Interviewer: The target is an antibiotic biosynthesis monooxygenase, and the binder is a nanobody.

Target sequence: MTSTEGTEGTEGTERTERTEGTERIRVVVYLRAPEDGTEPLERAYREISWVRPDTVPGLLRSELLRDVDRPDEFVLHGEWESLEAYRTWQFGPDHKDNPSALRSFQDRSRGRHYAVYGIASEEV

Starting nanobody: EVQLVESGGGLVQPGGSLTLSCAASGFTFSDFNMAWYRQAPGKKRELVAGVTTGGHTFYMDSVKGRFTISRDNAKNSVYLQMNSLRAEDTAVYYCAALSPFWPDPGYSYWGQGTLVTVSS

In silico complex, binder last:
């Protein structure tokens, strides 16, 4: 039985109507630099337009993180305003045949090449 | 070696229905997000619907409520159920396999397309 009557337009308080919330998500991509230097990876990150918030709708922040204990291990971390914004980009028509220079640094030694997280809990 | 083979296109009247199928081979199907795109003559290719490796579906606004995407990992297949078809849905429909890698969206495989014509 599909009871899809339209939800009463209760523009309730932000907390009631948005308990699942406008939850920002975090996308994490695992990368590894060559043994002889990190500059090619760092340069590849700086040159890719679609890691820049000012060119990608819904991307709020992008960071290239370096593991302090494993200096050749990096994480590309992206903060997106919503899962919908990320999916819109992910499935967008702008897919090109030109893979980014960052792909050659993808760390495939993990069973999980990347991850998408919702924020389950947050302290401010 | 990678193949995506679409089927199910054809001529249909406005308000009618079609089911498109896409059979995949040559790659680990369950590792890829799958999507349907369409391209009408003289227009840009556009997303119709997508389904992630985890089963999350996503639709463009113009097809929400009319189209349903699904995948069957056991059969290496993705489907598009199209209901309440309109003339503006006329296009070649392409199946695509998309690598889930944020900083590089473009590592994808495409089928050759199946034509859907909605006309009275």
């Amino acid at each position: 039985m599909t009871s899809t009557e339209g939800t009463e337009g209760t523009e309730g308080t932000e907390r009631t109507e948005r308990t699942e919330g406008t939850e920002r998500i975090r996308v994490v991509v695992y990368l590894r630099a060559p043994e002889d230097g990190t500059e090619p990876l760092e340069r590849a990150y700086r040159e890719i337009s679609w890691v820049r918030p000012d060119t990608v709708p819904g991307l709020l922040r992008s960071e290239l993180l370096r593991d302090v204990d494993r200096p050749d291990e990096f994480v590309l971390h992206g903060e997106w305003e919503s899962l919908e914004a990320y999916r819109t980009w992910q499935f967008g028509p702008d897919h090109k045949d030109n893979p980014s220079a960052l792909r050659s640094f993808q760390d495939r030694s993990r069973g999980r090449h990347y991850a998408v997280y919702g924020i389950a809990s947050e302290e401010v | 070696e990678v193949q995506l083979v679409e089927s199910g296109g054809g001529l249909v009247q406005p308000g009618g229905s079609l089911t498109l199928s896409c059979a995949a081979s040559g790659f680990t199907f369950s590792d890829f997000n799958m999507a349907w795109y369409r391209q009408a003559p003289g227009k840009k290719r556009e997303l119709v619907a997508g389904v992630t490796t985890g089963g999350h579906t996503f639709y463009m606004d113009s097809v929400k409520g009319r189209f349903t995407i699904s995948r069957d990992n056991a059969k290496n297949s993705v489907y598009l159920q199209m209901n309440s078809l309109r003339a503006e849905d006329t296009a070649v429909y392409y199946c695509a396999a998309l690598s889930p890698f944020w900083p590089d969206p473009g590592y994808s495989y495409w089928g050759q397309g199946t034509l859907v014509t909605v006309s009275s």

What is the site like?

Designer: It is a largely hydrophobic pocket between helices and strands. Numbering runs sequentially along each chain, with no antibody scheme. The binder's CDR3 loop reaches in with F101, W102 and P103, while its D104 pairs with target R103. CDR and framework residues together surround target F91. All structures here are modelled, and every effect on binding is predicted from them rather than measured.

Interviewer: The starting design is our incumbent. What does the first step, P105V/Y107D, do?

Designer: Predicted affinity holds about level, so the incumbent stays. Binder V105 keeps proline's packing against target W50 and H95 but loses W89 and a backbone hydrogen bond. Binder D107 replaces packing against target R103 with a salt bridge, which may compensate.

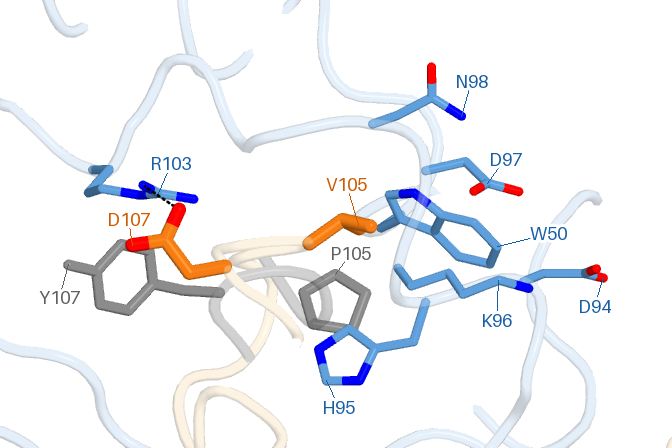
P105V/Y107D, with old side chains gray, new ones orange, and target residues including W50, H95 and R103 blue. In every panel, a dashed line is a polar contact in that particular model; only those that persist from model to model count as bonds in the text.

Interviewer: What about G50Q/D104G?

Designer: Predicted affinity falls sharply, and no reliable pose emerges. Glycine removes the charge that paired with target R103, while glutamine adds bulk near target F91. Either could be responsible.

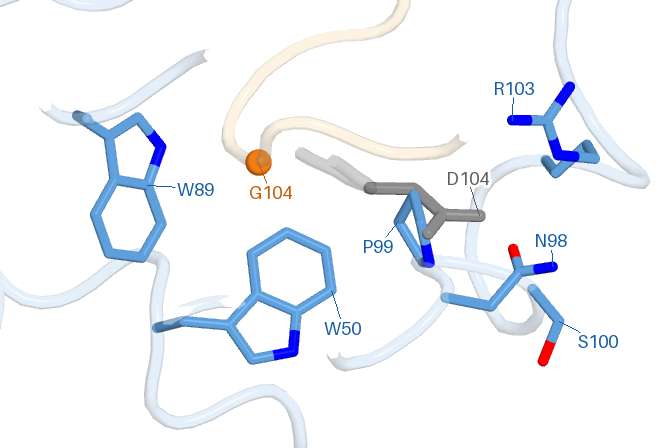
D104G beside target P99, S100 and R103.

Interviewer: And F101Y/W102P?

Designer: There is little change in predicted affinity. Binder Y101 gains a hydrogen bond to target H113. Binder W102 reached deep among target V27, L76, W80 and W89, whereas proline meets only V29 and Y114, so that extensive packing appears replaceable.

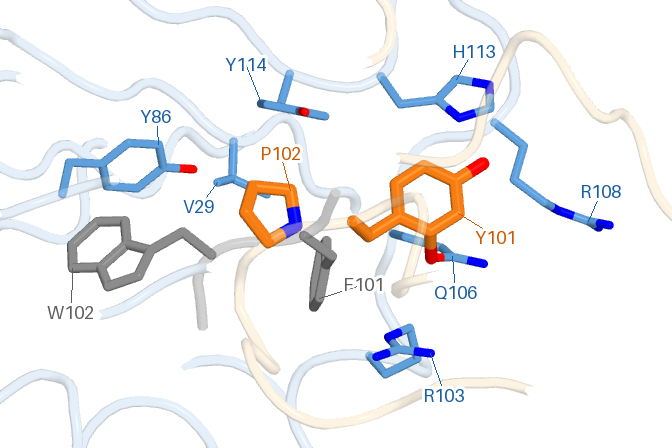
F101Y/W102P with target V29, R103, H113 and Y114.

Interviewer: How does F101V/W102A compare?

Designer: Predicted affinity again stays about the same. The pose shifts, and binder A102 only grazes the target, while V101 settles against target V29, W50 and Y114. The rearrangement may offset the loss of both aromatic side chains.

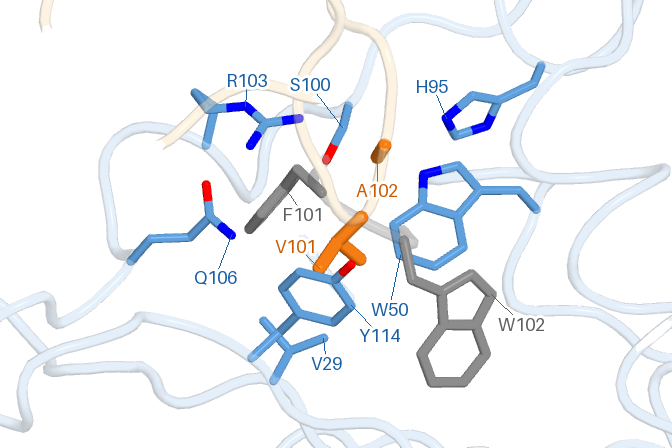
F101V/W102A near target V29, W50 and Y114.

Interviewer: What happens with W102F/P105D?

Designer: It leaves predicted affinity roughly unchanged. In a shifted pose, binder F102 finds hydrophobic partners in target V29, L31, W50 and L102. Binder D105 gives up proline's contacts and merely brushes target R103.

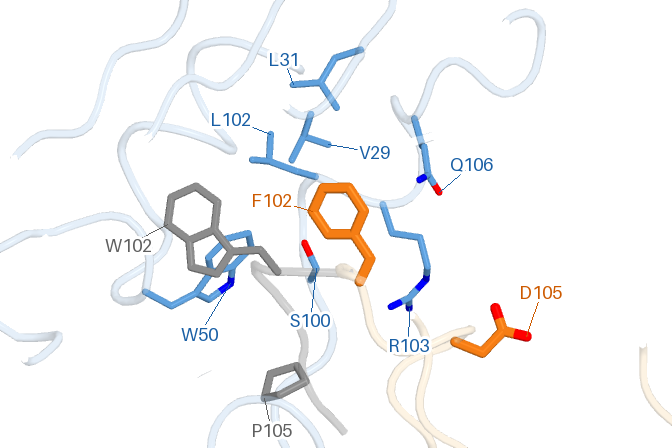
W102F/P105D near target V29, W50 and R103, with the old binder overlaid on the new pose.

Interviewer: And L98F/W102F?

Designer: Predicted affinity hardly moves, so the start remains the incumbent. Binder residue 98 trades target F91 for K96, and the smaller ring at 102 rests against target V29, W50 and L102, apparently an adequate substitute.

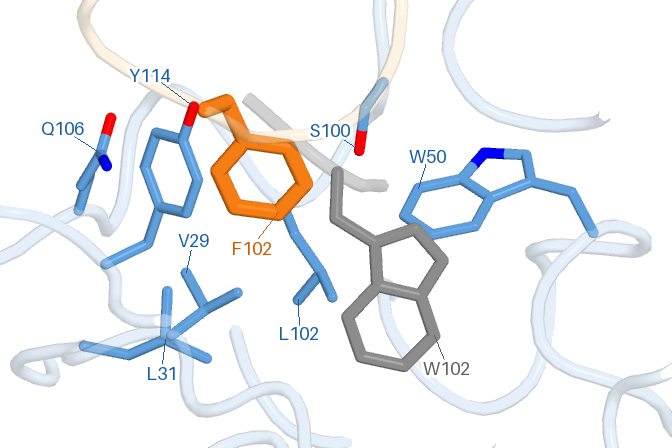
W102F among target V29, W50 and L102, with the old binder overlaid on the new pose.

Interviewer: What comes of T53D/Y107K?

Designer: Predicted affinity rises, and this becomes the incumbent. In CDR2, T53 had no steady partner, but aspartate hydrogen-bonds to target Y114. Binder K107 gives up tyrosine's packing against target R103 and only skims D97. Binder W102 also gains a hydrogen bond to the backbone of target W50. The Y114 bond is a plausible cause, though neither edit is isolated.

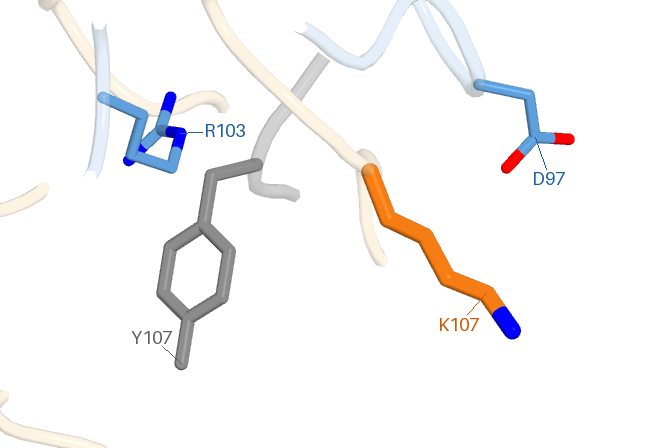
Y107K beside target D97 and R103.

Interviewer: On that background, what does H56E/P103M do?

Designer: Predicted affinity is about even, and neither edit is kept. Binder E56 in CDR2 forms a salt bridge with target R87, and M103 packs among target Y45, I48, V51 and L76. Losses elsewhere, including that bond to W50, may cancel any benefit.

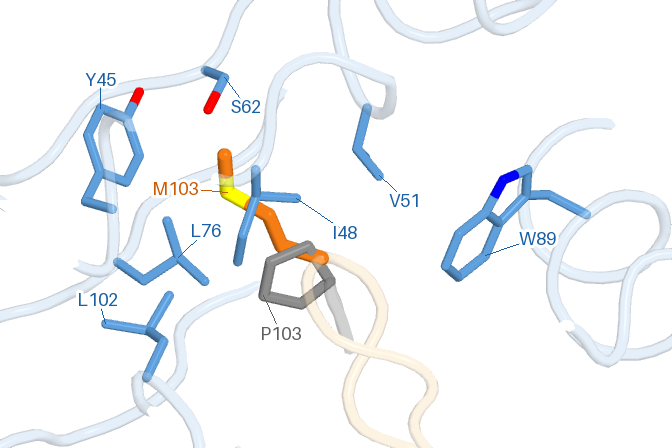
P103M among target Y45, I48, V51 and L76.

Interviewer: And N33D/P103A?

Designer: Predicted affinity falls. Binder D33 in CDR1 adds a hydrogen bond to target Q90, but alanine loses proline's packing against target I48, W50 and L76, and the pose shifts. Position 103 may need more hydrophobic surface than alanine offers.

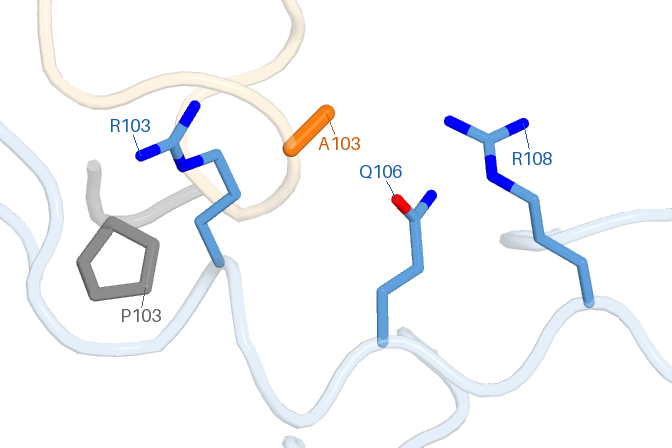
P103A near target R103, Q106 and R108, with the old binder overlaid on the new pose.

Interviewer: How about A35W/L98S?

Designer: There is a large fall in predicted affinity, with no dependable pose. Both original residues pack against target F91. Tryptophan may crowd that ring, while serine would remove hydrophobic cover from it.

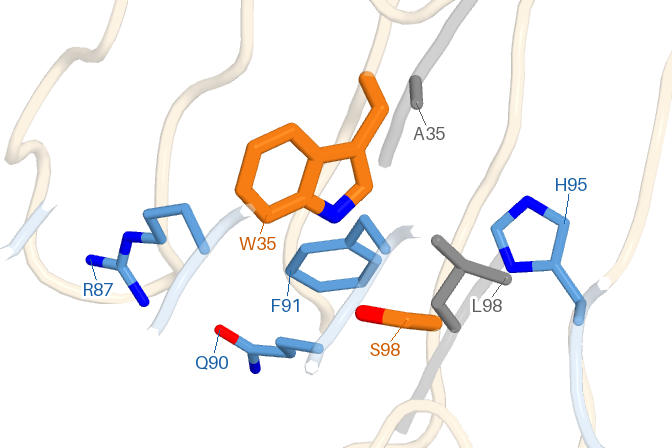
A35W/L98S around target Q90, F91 and H95.

Interviewer: What does G50M/W102F give?

Designer: Predicted affinity falls steeply, and the binder cannot be placed with confidence. W102F was tolerated in earlier pairs, so suspicion rests on G50M. Like glutamine, methionine may not fit beside target F91.

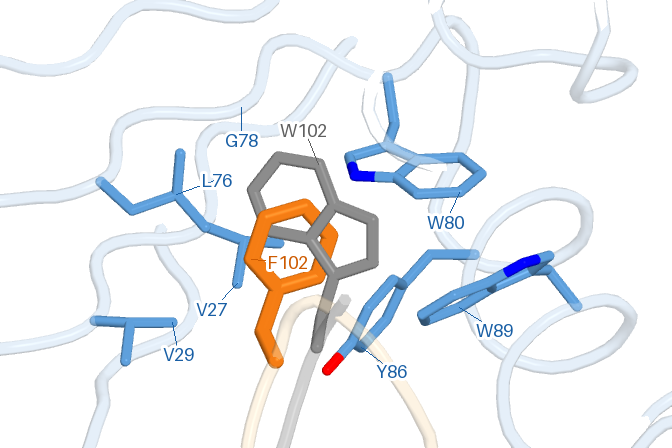
W102F with target V27, L76, W80 and W89.

Interviewer: And P100D/P105L?

Designer: This step lowers predicted affinity. Binder D100 leaves target Y114 for a hydrogen bond to Q106 and a salt bridge with R108, while binder L105 loses proline's packing against target W89 and H95. The pose shifts, breaking binder D53's bond and some packing around target F91, which probably outweighs the new polar contacts.

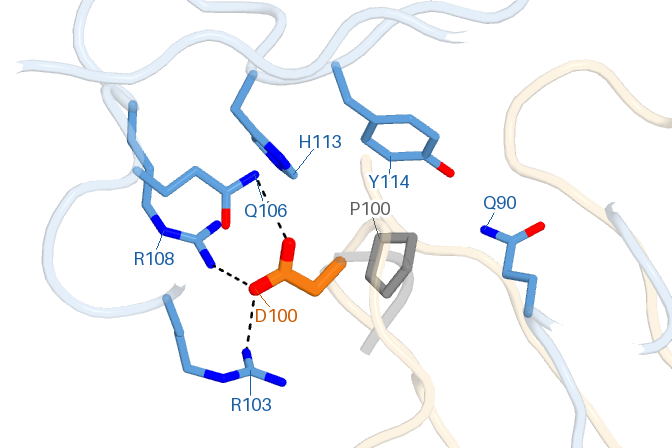
P100D near target Q106, R108 and Y114.

Interviewer: What about F58V/W102P?

Designer: Predicted affinity rises, so both edits join the incumbent. Binder V58 in CDR2 keeps phenylalanine's partners, target R87 and F91. Binder P102 gives up much of tryptophan's reach but packs against target V27, V29, W50, Y86 and Y114, and its backbone hydrogen-bonds to W89. Proline may hold the loop in a suitable shape. Still, it brought no gain alongside F101Y, so it cannot take sole credit.

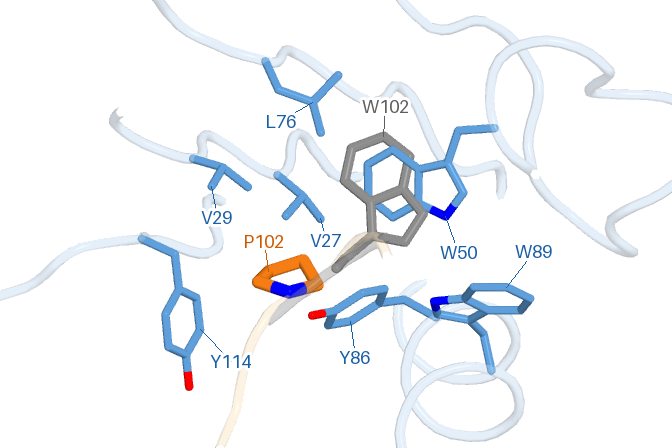
W102P among target V29, W50, W89 and Y114.

Interviewer: From there, what does P103G/K107Y do?

Designer: Predicted affinity falls a long way. Binder G103 loses packing against target W50 and L76, and neighbouring P102 loses its bond to target W89, perhaps because glycine loosens the loop. Binder Y107 gains a backbone hydrogen bond to target K96 and packing against R103, seemingly too little to compensate.

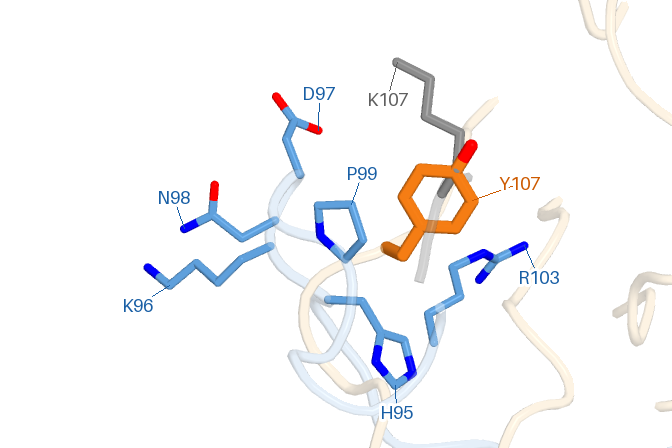
K107Y beside target K96, D97 and R103.

Interviewer: And P100A/K107Y?

Designer: Predicted affinity is essentially steady, and the incumbent stands. Binder A100 retains only glancing contact with target H113 and Y114, while Y107 again bonds to the backbone of target K96. Since tyrosine is tolerated here, P103G is the likelier cause of the previous fall.

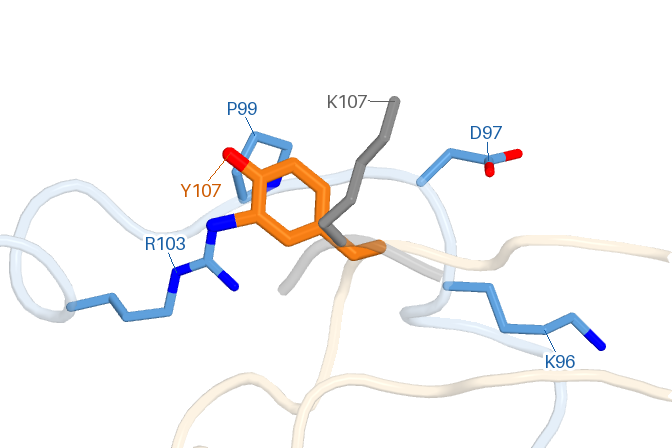
K107Y beside target K96, D97 and P99.

Interviewer: Which design is best overall?

Designer: The one carrying T53D/F58V/W102P/Y107K. Its predicted affinity is far above the start's, though the modelled interface is only moderately confident.

Final sequence: EVQLVESGGGLVQPGGSLTLSCAASGFTFSDFNMAWYRQAPGKKRELVAGVTDGGHTVYMDSVKGRFTISRDNAKNSVYLQMNSLRAEDTAVYYCAALSPFPPDPGKSYWGQGTLVTVSS

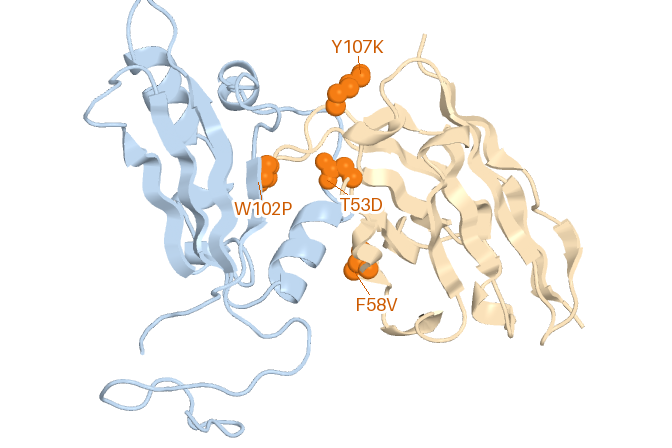
The final complex, with the target pale blue, the binder pale orange, and side chains that differ from the start as orange spheres.

Interviewer: So what does this target want from a binder?

Designer: The predictions favor two anchors, although paired edits make single positions hard to judge. One is a snug enclosure for target F91, built from binder N33, A35, L47, T52, V58 and L98, with Y37 bonding to its backbone. The other is a hydrophobic CDR3 tip, F101, P102 and P103, in the pocket. Position 102 need not be large, while 103 seems to need a substantial nonpolar side chain, such as proline or methionine.

Around these, the favored design places acidic binder D53 against target Y114 and binder D104 against target R103. Binder position 107 accepts varied chemistry. The predictions argue against bulk at binder 35 or 50, shrinking 103 to alanine or glycine, and gaining polar contacts at the cost of displacing either anchor.